# Fitting a minibinder to a Paraburkholderia response regulator

An exposed methionine, flanked by phenylalanine and leucine, marks a mostly helical site on the target, a Paraburkholderia response regulator (possibly just one domain of it). The binder has 77 residues and lays two helices against this site. All structures and outcomes here come from computation, not from experiments.

Target sequence: MGRRIAIAQTRLMDQSFAKLPVYVIEDSALVLRQLVALVRATGLAEVVGTADDANKALSDIASLRPDVVLIDLHLRVGSGMDVIAGMKQAGCPAISIALTNHATQMVRDAACAAGVDYFYDKTSEFMLAIARIGEIARARVAREDRH

Starting binder: MPEKMTEEELEEYLKELKEAAKIAAAARKSLQRMIRAARKRGDEERAEFLVRLLKALIKNFPEIKKEAYEKLKRYLQ

Modelled complex:
């Protein structure tokens, strides 16, 4: 019956309009600004934290508990691969999206083996990564509406 | 900033600016292609979403250029 949906929708209207929490790992300040602006432009997601190194990222992810982590694999300090591996080891439920200038098959295979959920080339697939975040956010809203 | 950027800091900043510009240009072309594909399929909700992203991209890049110009001005002072 629609009572479950109606009651949940009433209580969840404030929460179901809460934006998808995204954490972004990128060591170029200018690229980071582009990512943040575009994540916000989805209208369904917000950036809850950022890092330019793997150790800070893993600490923040544990404390902030984002739903999505967008990960530049090539960092000046540490490696985005270490973030993927650390999230897996911690049993972190967040969806991981790799974004890298070095999207060779070898790097893709390594990231997939480490447990990344999505992998995109930073130059040619930049907007596919952003669109994926929008799709994840829409799917989240649809699930919450059914409960 | 209280002090001028070093030449090394400026060179690194200009490399970051070039990377951001390259990504923005490729993203614009990708969005235009994605919008056309969505409209061809009749998926107007996706097309409108993608247009929103394109508008944000176009707005954000001039702001990055403005910041780069002001940072360059501080280097020359």
């Amino acid at each position: 019956m629609g009572r479950r949906i109606a009651i949940a929708q009433t209580r969840l209207m404030d929460q179901s309009f809460a934006k998808l929490p995204v954490y972004v790992i990128e060591d170029s300040a200018l690229v980071l600004r582009q990512l943040v602006a575009l994540v916000r432009a989805t209208g369904l997601a917000e950036v809850v934290g950022t890092a330019d190194d793997a150790n800070k990222a893993l600490s923040d992810i544990a404390s902030l508990r984002p739903d999505v982590v967008l990960i530049d694999l090539h960092l000046r300090v540490g490696s985005g691969m270490d973030v993927i591996a650390g999230m897996k080891q911690a049993g972190c439920p967040a969806i991981s999206i790799a974004l890298t200038n070095h999207a060779t098959q070898m790097v893709r295979d390594a990231a997939c083996a480490a447990g990344v959920d999505y992998f995109y080339d930073k130059t040619s697939e930049f907007m596919l990564a952003i669109a994926r975040i929008g799709e994840i956010a829409r799917a989240r809203v649809a699930r919450e509406d059914r409960h | 900033m209280p002090e001028k950027m070093t030449e090394e800091e400026l060179e690194e900043y200009l490399k970051e600016l070039k990377e951001a510009a390259k990504i923005a240009a490729a993203a614009r072309k990708s969005l235009q292609r994605m919008i056309r594909a969505a409209r061809k399929r009749g998926d107007e909700e996706r097309a409108e979403f993608l247009v929103r992203l394109l508008k944000a991209l176009i707005k954000n890049f001039p702001e990055i250029k403005k910041e780069a110009y002001e940072k360059l001005k501080r280097y020359l002072q």

Each mutant is compared with the parent, the best design so far. Substitutions are always in the binder.

## E11K and E16Q

What happens when two glutamates are replaced? E11K with E16Q gives a predicted gain, and both are kept. Position 16 trades a salt bridge with target R76 for packing against target S28 and L30 and a hydrogen bond to the A29 backbone. Position 11 has no lasting contact, so Q16 is the likelier contributor, though it is not tested alone.

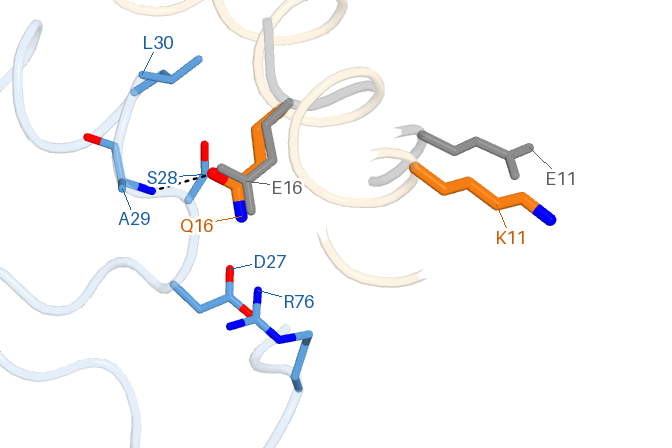
E16Q and E11K with target S28, A29, L30 and R76, showing old side chains in gray, new ones in orange and target residues in blue. The close-ups each come from a single predicted structure, whose polar contacts are dashed; a bond that most other predictions lack is treated as absent in the text.

## S30Q and R46A

Does S30Q with R46A help? The pair is predicted to be neutral, and the parent stays. Where serine only grazes the target, the longer glutamine hydrogen-bonds to the target backbone at T123, S124, F126 and M127. A46 loses a salt bridge to target E135 but also escapes the like charge of target R138.

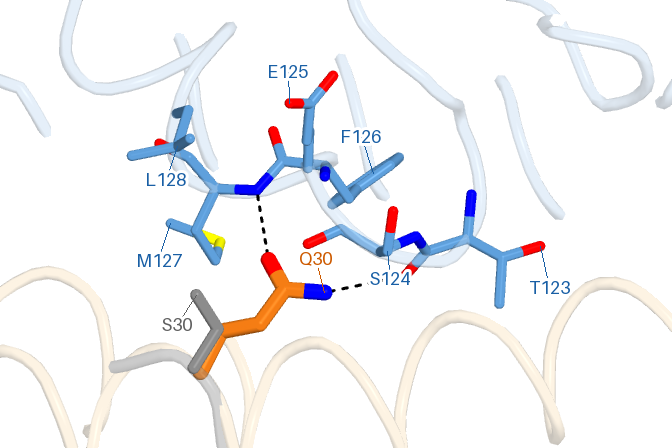
S30Q beside target residues T123 to L128.

## E19D and A27T

How do E19D and A27T fare? Computed binding goes down. Binder E19 touches target V31, hydrogen-bonds to N101 and pairs with K122; aspartate holds none of these, probably because it is shorter. T27 adds contact with target F126, while binder L57 loses target L38.

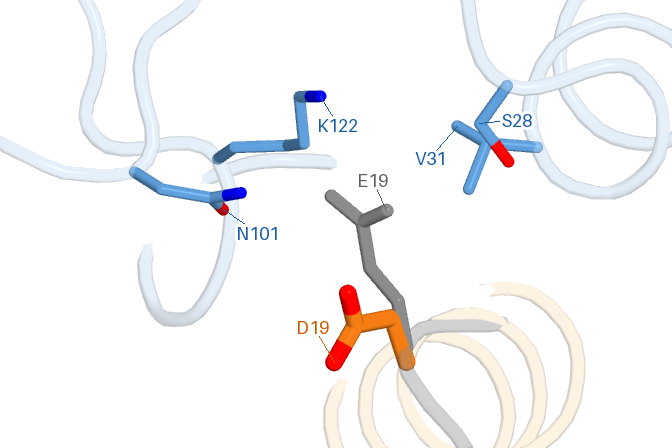
E19D with target S28, V31, N101 and K122.

## L57E and I64V

What follows from L57E and I64V on the second helix? Predicted binding hardly changes, and neither is kept. E57 still lies against target L38, presumably through its methylene groups. The smaller V64 loses target Q34 but retains L30 and R33.

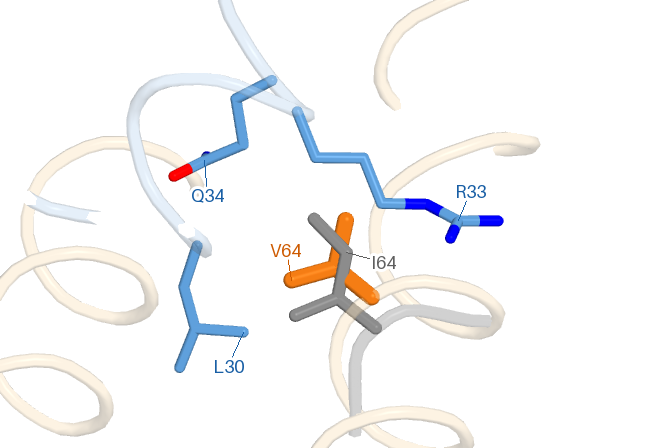
I64V with target L30, R33 and Q34.

## S30Q and N60V

What if S30Q comes with N60V? The predicted effect is positive, making this mutant the parent. Q30 again hydrogen-bonds to the target backbone. V60 keeps asparagine's contact with target A37 and adds Q34, while binder E63 gains a salt bridge to target R33. Since the earlier S30Q mutant is neutral, valine's nonpolar packing may matter, alone or together with Q30.

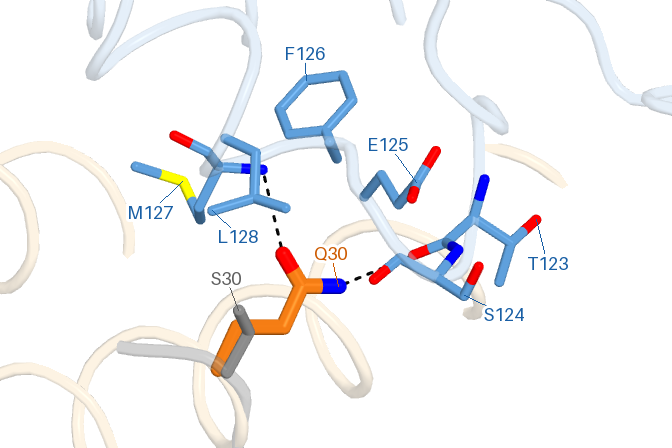
S30Q with the target stretch from T123 to L128.

## I23T and F49Y

Do the hydroxyl groups of I23T and F49Y suit the site? Together they are predicted to impair binding. Isoleucine touches target V31, K122 and F126, whereas threonine reaches only F126. Y49 keeps the contact with target T42, and binder E63 loses its salt bridge. Neither substitution can be blamed alone.

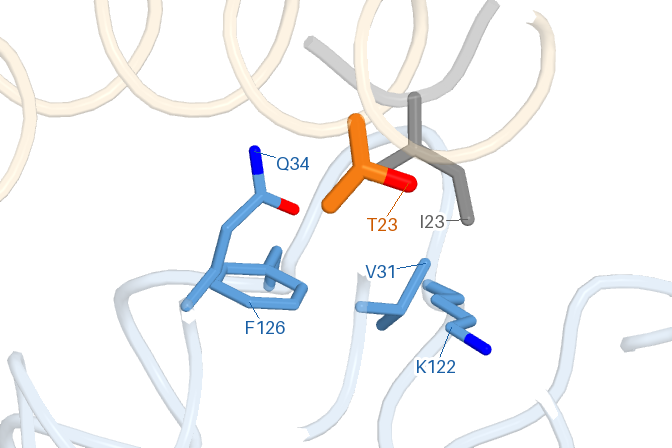
I23T with target V31, Q34, K122 and F126.

## R41A and K73R

Do R41A and K73R make a difference? They are predicted to be neutral and are not retained. Neither position has a stable target contact before or after. The bridge from binder E63 to target R33 disappears here too, suggesting that it matters little.

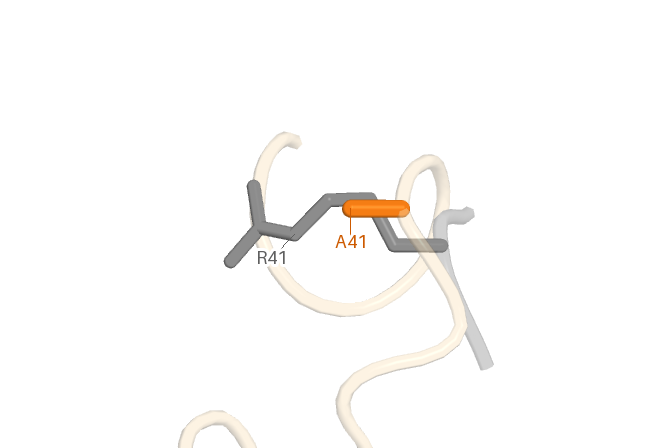
R41A, with no target residue near enough to draw.

## R46A and F49Y

How do R46A and F49Y behave together? Computed binding stays level, so the parent stands. Removing R46 relieves a like-charge approach to target R138, and tyrosine rests on target T42 as phenylalanine does. Binder L53 loses target M127 and I130, without an evident net cost.

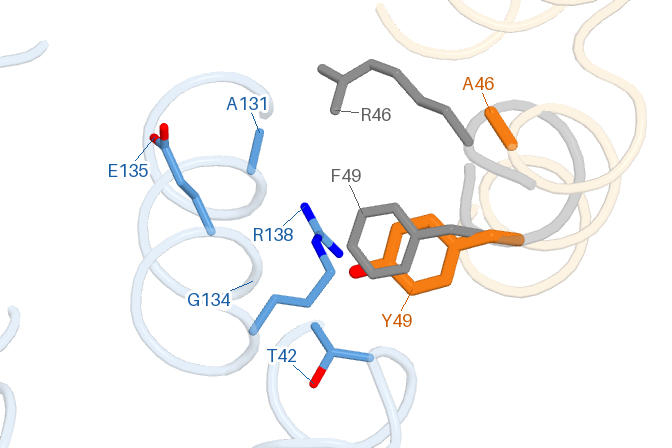
F49Y and R46A with target T42, A131, E135 and R138.

## L31K and L57W

Can two leucines give way to lysine and tryptophan? L31K with L57W brings a predicted loss. K31 gives up leucine's contact with target M127, a nonpolar partner poorly suited to a charge. W57 keeps target L38 and adds Q34 and F126. The lysine is a plausible cause, although tryptophan's bulk may also contribute.

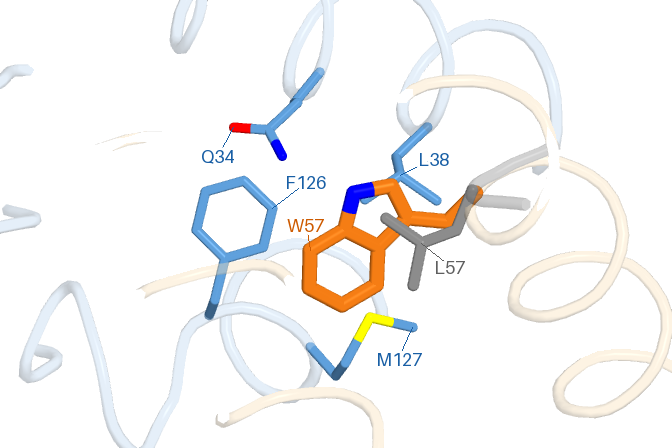
L57W with target Q34, L38, F126 and M127.

## F49L and I64A

What does shrinking two side chains do? F49L with I64A is predicted to be deleterious. L49 still meets target T42, but A64 only brushes target L30 and R33, and binder Q16 also loses L30. Given the earlier tolerance of valine, position 64 may need more bulk than alanine offers.

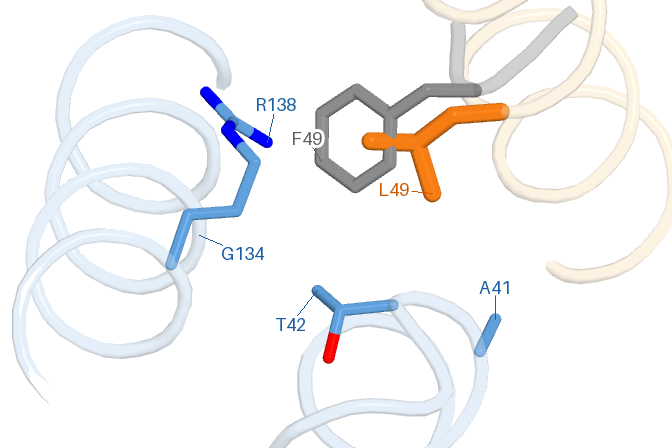
F49L with target A41, T42, G134 and R138.

## K11E and K22R

What comes of K11E, a reversion, alongside K22R? The predicted effect is negligible, and the parent is unchanged. R22 hydrogen-bonds to target T123, which lysine simply rests against. Position 11 remains out of steady contact, supporting the inference that E16Q drives the earlier gain.

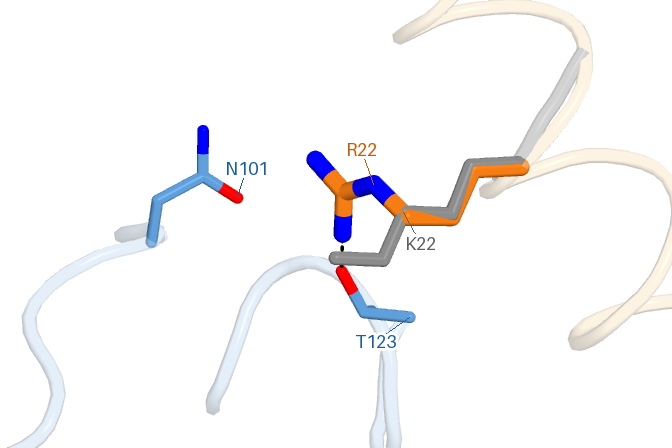
K22R with target N101 and T123.

## K22R and I23S

And if K22R is paired with I23S? Computed binding falls. Serine merely skims target V31, Q34 and F126, giving up isoleucine's packing, and position 22 loses target T123. Because K22R is tolerated in the previous mutant, the small serine is the likelier cause.

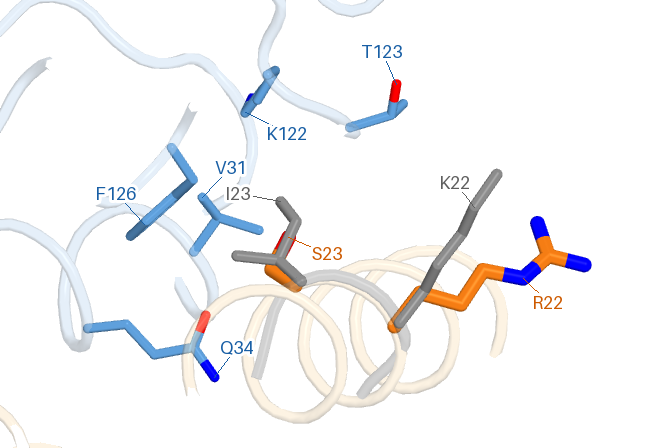
I23S and K22R with target V31, Q34, K122, T123 and F126.

## E19L and E63W

Can hydrophobic residues stand in for two glutamates? E19L with E63W produces a large predicted loss. L19 cannot form the hydrogen bond to target N101 or the salt bridge to K122, and binder E12 and Q16 lose contacts too. W63 swaps a salt bridge with target R33 for packing. As that bridge seems dispensable, and the E19D mutant also suffers, suspicion falls on position 19.

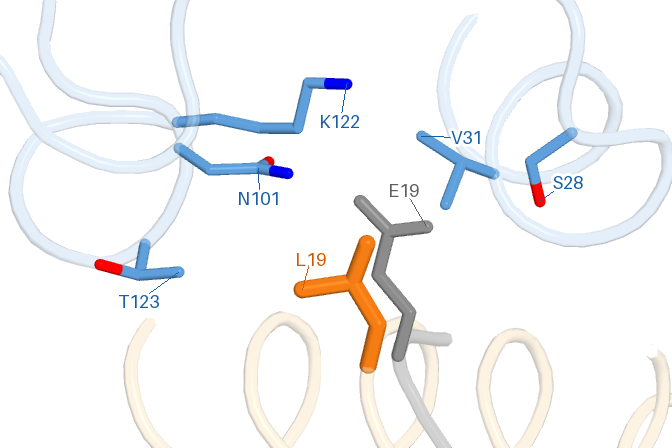
E19L with target S28, V31, N101, K122 and T123.

## L17M and L31D

How does the binder take L17M and L31D? The predicted effect is strongly negative. In the parent, L17 sits against target L30 and L31 against target M127. The mutant cannot be placed reliably, so its contacts are unknown. A charge facing M127 may be the problem, as with L31K, but L17M is not ruled out.

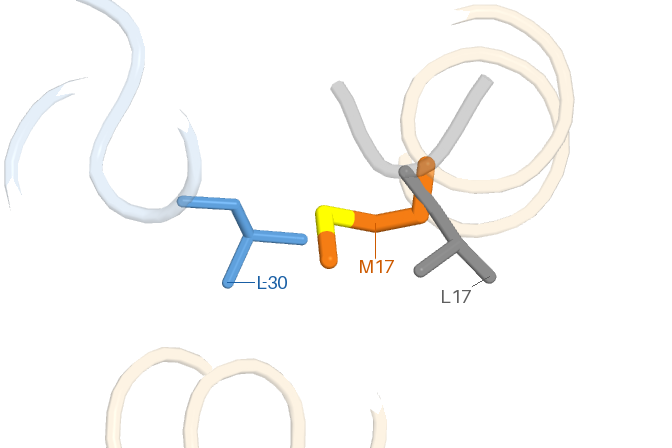
L17M beside target L30, with the mutant laid onto the parent's pose.

## I23T and P62A

What does I23T do in the company of P62A? The pair is predicted to improve binding and is carried forward. T23 again keeps only target F126, and position 62 has no steady contact either way. Binder E19 gains a hydrogen bond to target S28 and leaves the like charge of target E26, though it loses V31. Binder I64 regains target Q34. Replacing proline may regularize the second helix, but the contacts do not settle why the two I23T mutants differ.

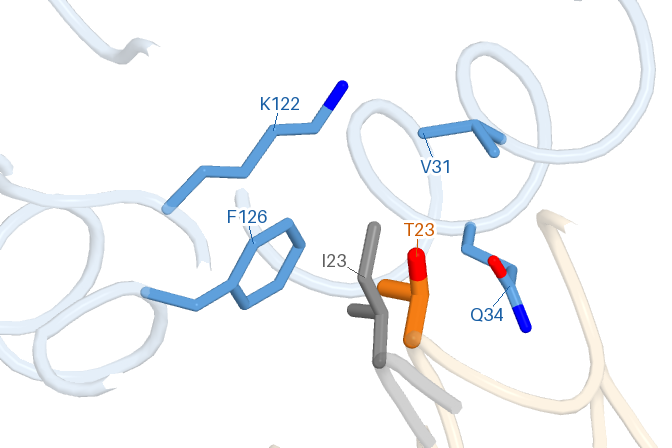
I23T beside target V31, Q34, K122 and F126.

## A26V and R46A

Does A26V with R46A shift the balance? Computed binding is about the same, and neither is adopted. Valine settles against target T123, which alanine scarcely reaches. A46 again sheds both attraction to target E135 and repulsion from R138, changes that may cancel.

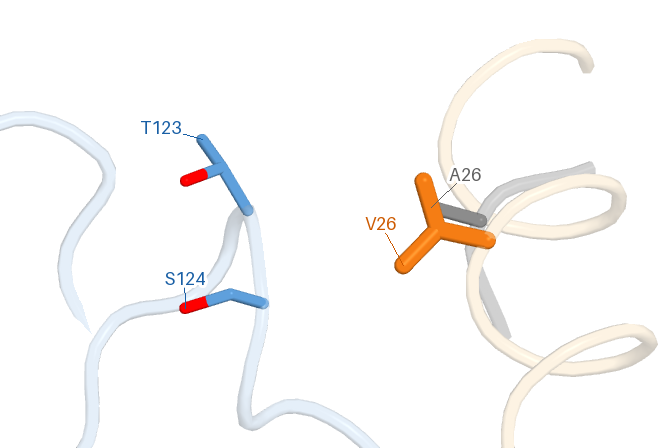
A26V with target T123 and S124.

## What this target wants

The best design carries E11K, E16Q, I23T, S30Q, N60V and P62A. It shows a large predicted gain over the start, with a confidently modelled interface.

Final binder: MPEKMTEEELKEYLKQLKEAAKTAAAARKQLQRMIRAARKRGDEERAEFLVRLLKALIKVFAEIKKEAYEKLKRYLQ

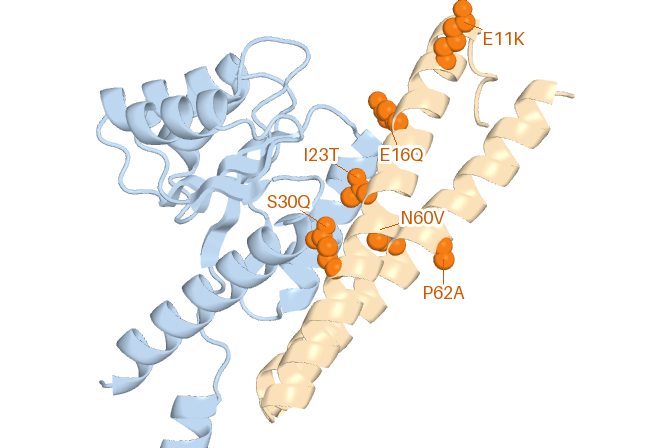
The final complex, with the target pale blue, the binder pale orange and side chains that differ from the start as orange spheres.

The predictions favor nonpolar side chains on the target's helices: binder L17 and A20 against target L30, and binder A27, L31 and M34 around target M127. Binder F49, L53 and L57 cover the patch around target L38, A41 and T42, although position 57 appears to tolerate glutamate. Near target R33 and Q34, the favored choices are valine at binder position 60 and isoleucine or valine at 64.

They also favor polar side chains with enough reach: glutamines at binder positions 16 and 30 to hydrogen-bond to the target backbone, and glutamate at 19 near target S28. Position 23 suits a branched side chain against target F126, with threonine favored only alongside P62A. Positions 11, 41, 46 and 73 seem permissive.

With the caution that every mutant pairs two substitutions, the predictions argue against a charge at binder position 31, aspartate or leucine at 19, serine at 23 and alanine at 64.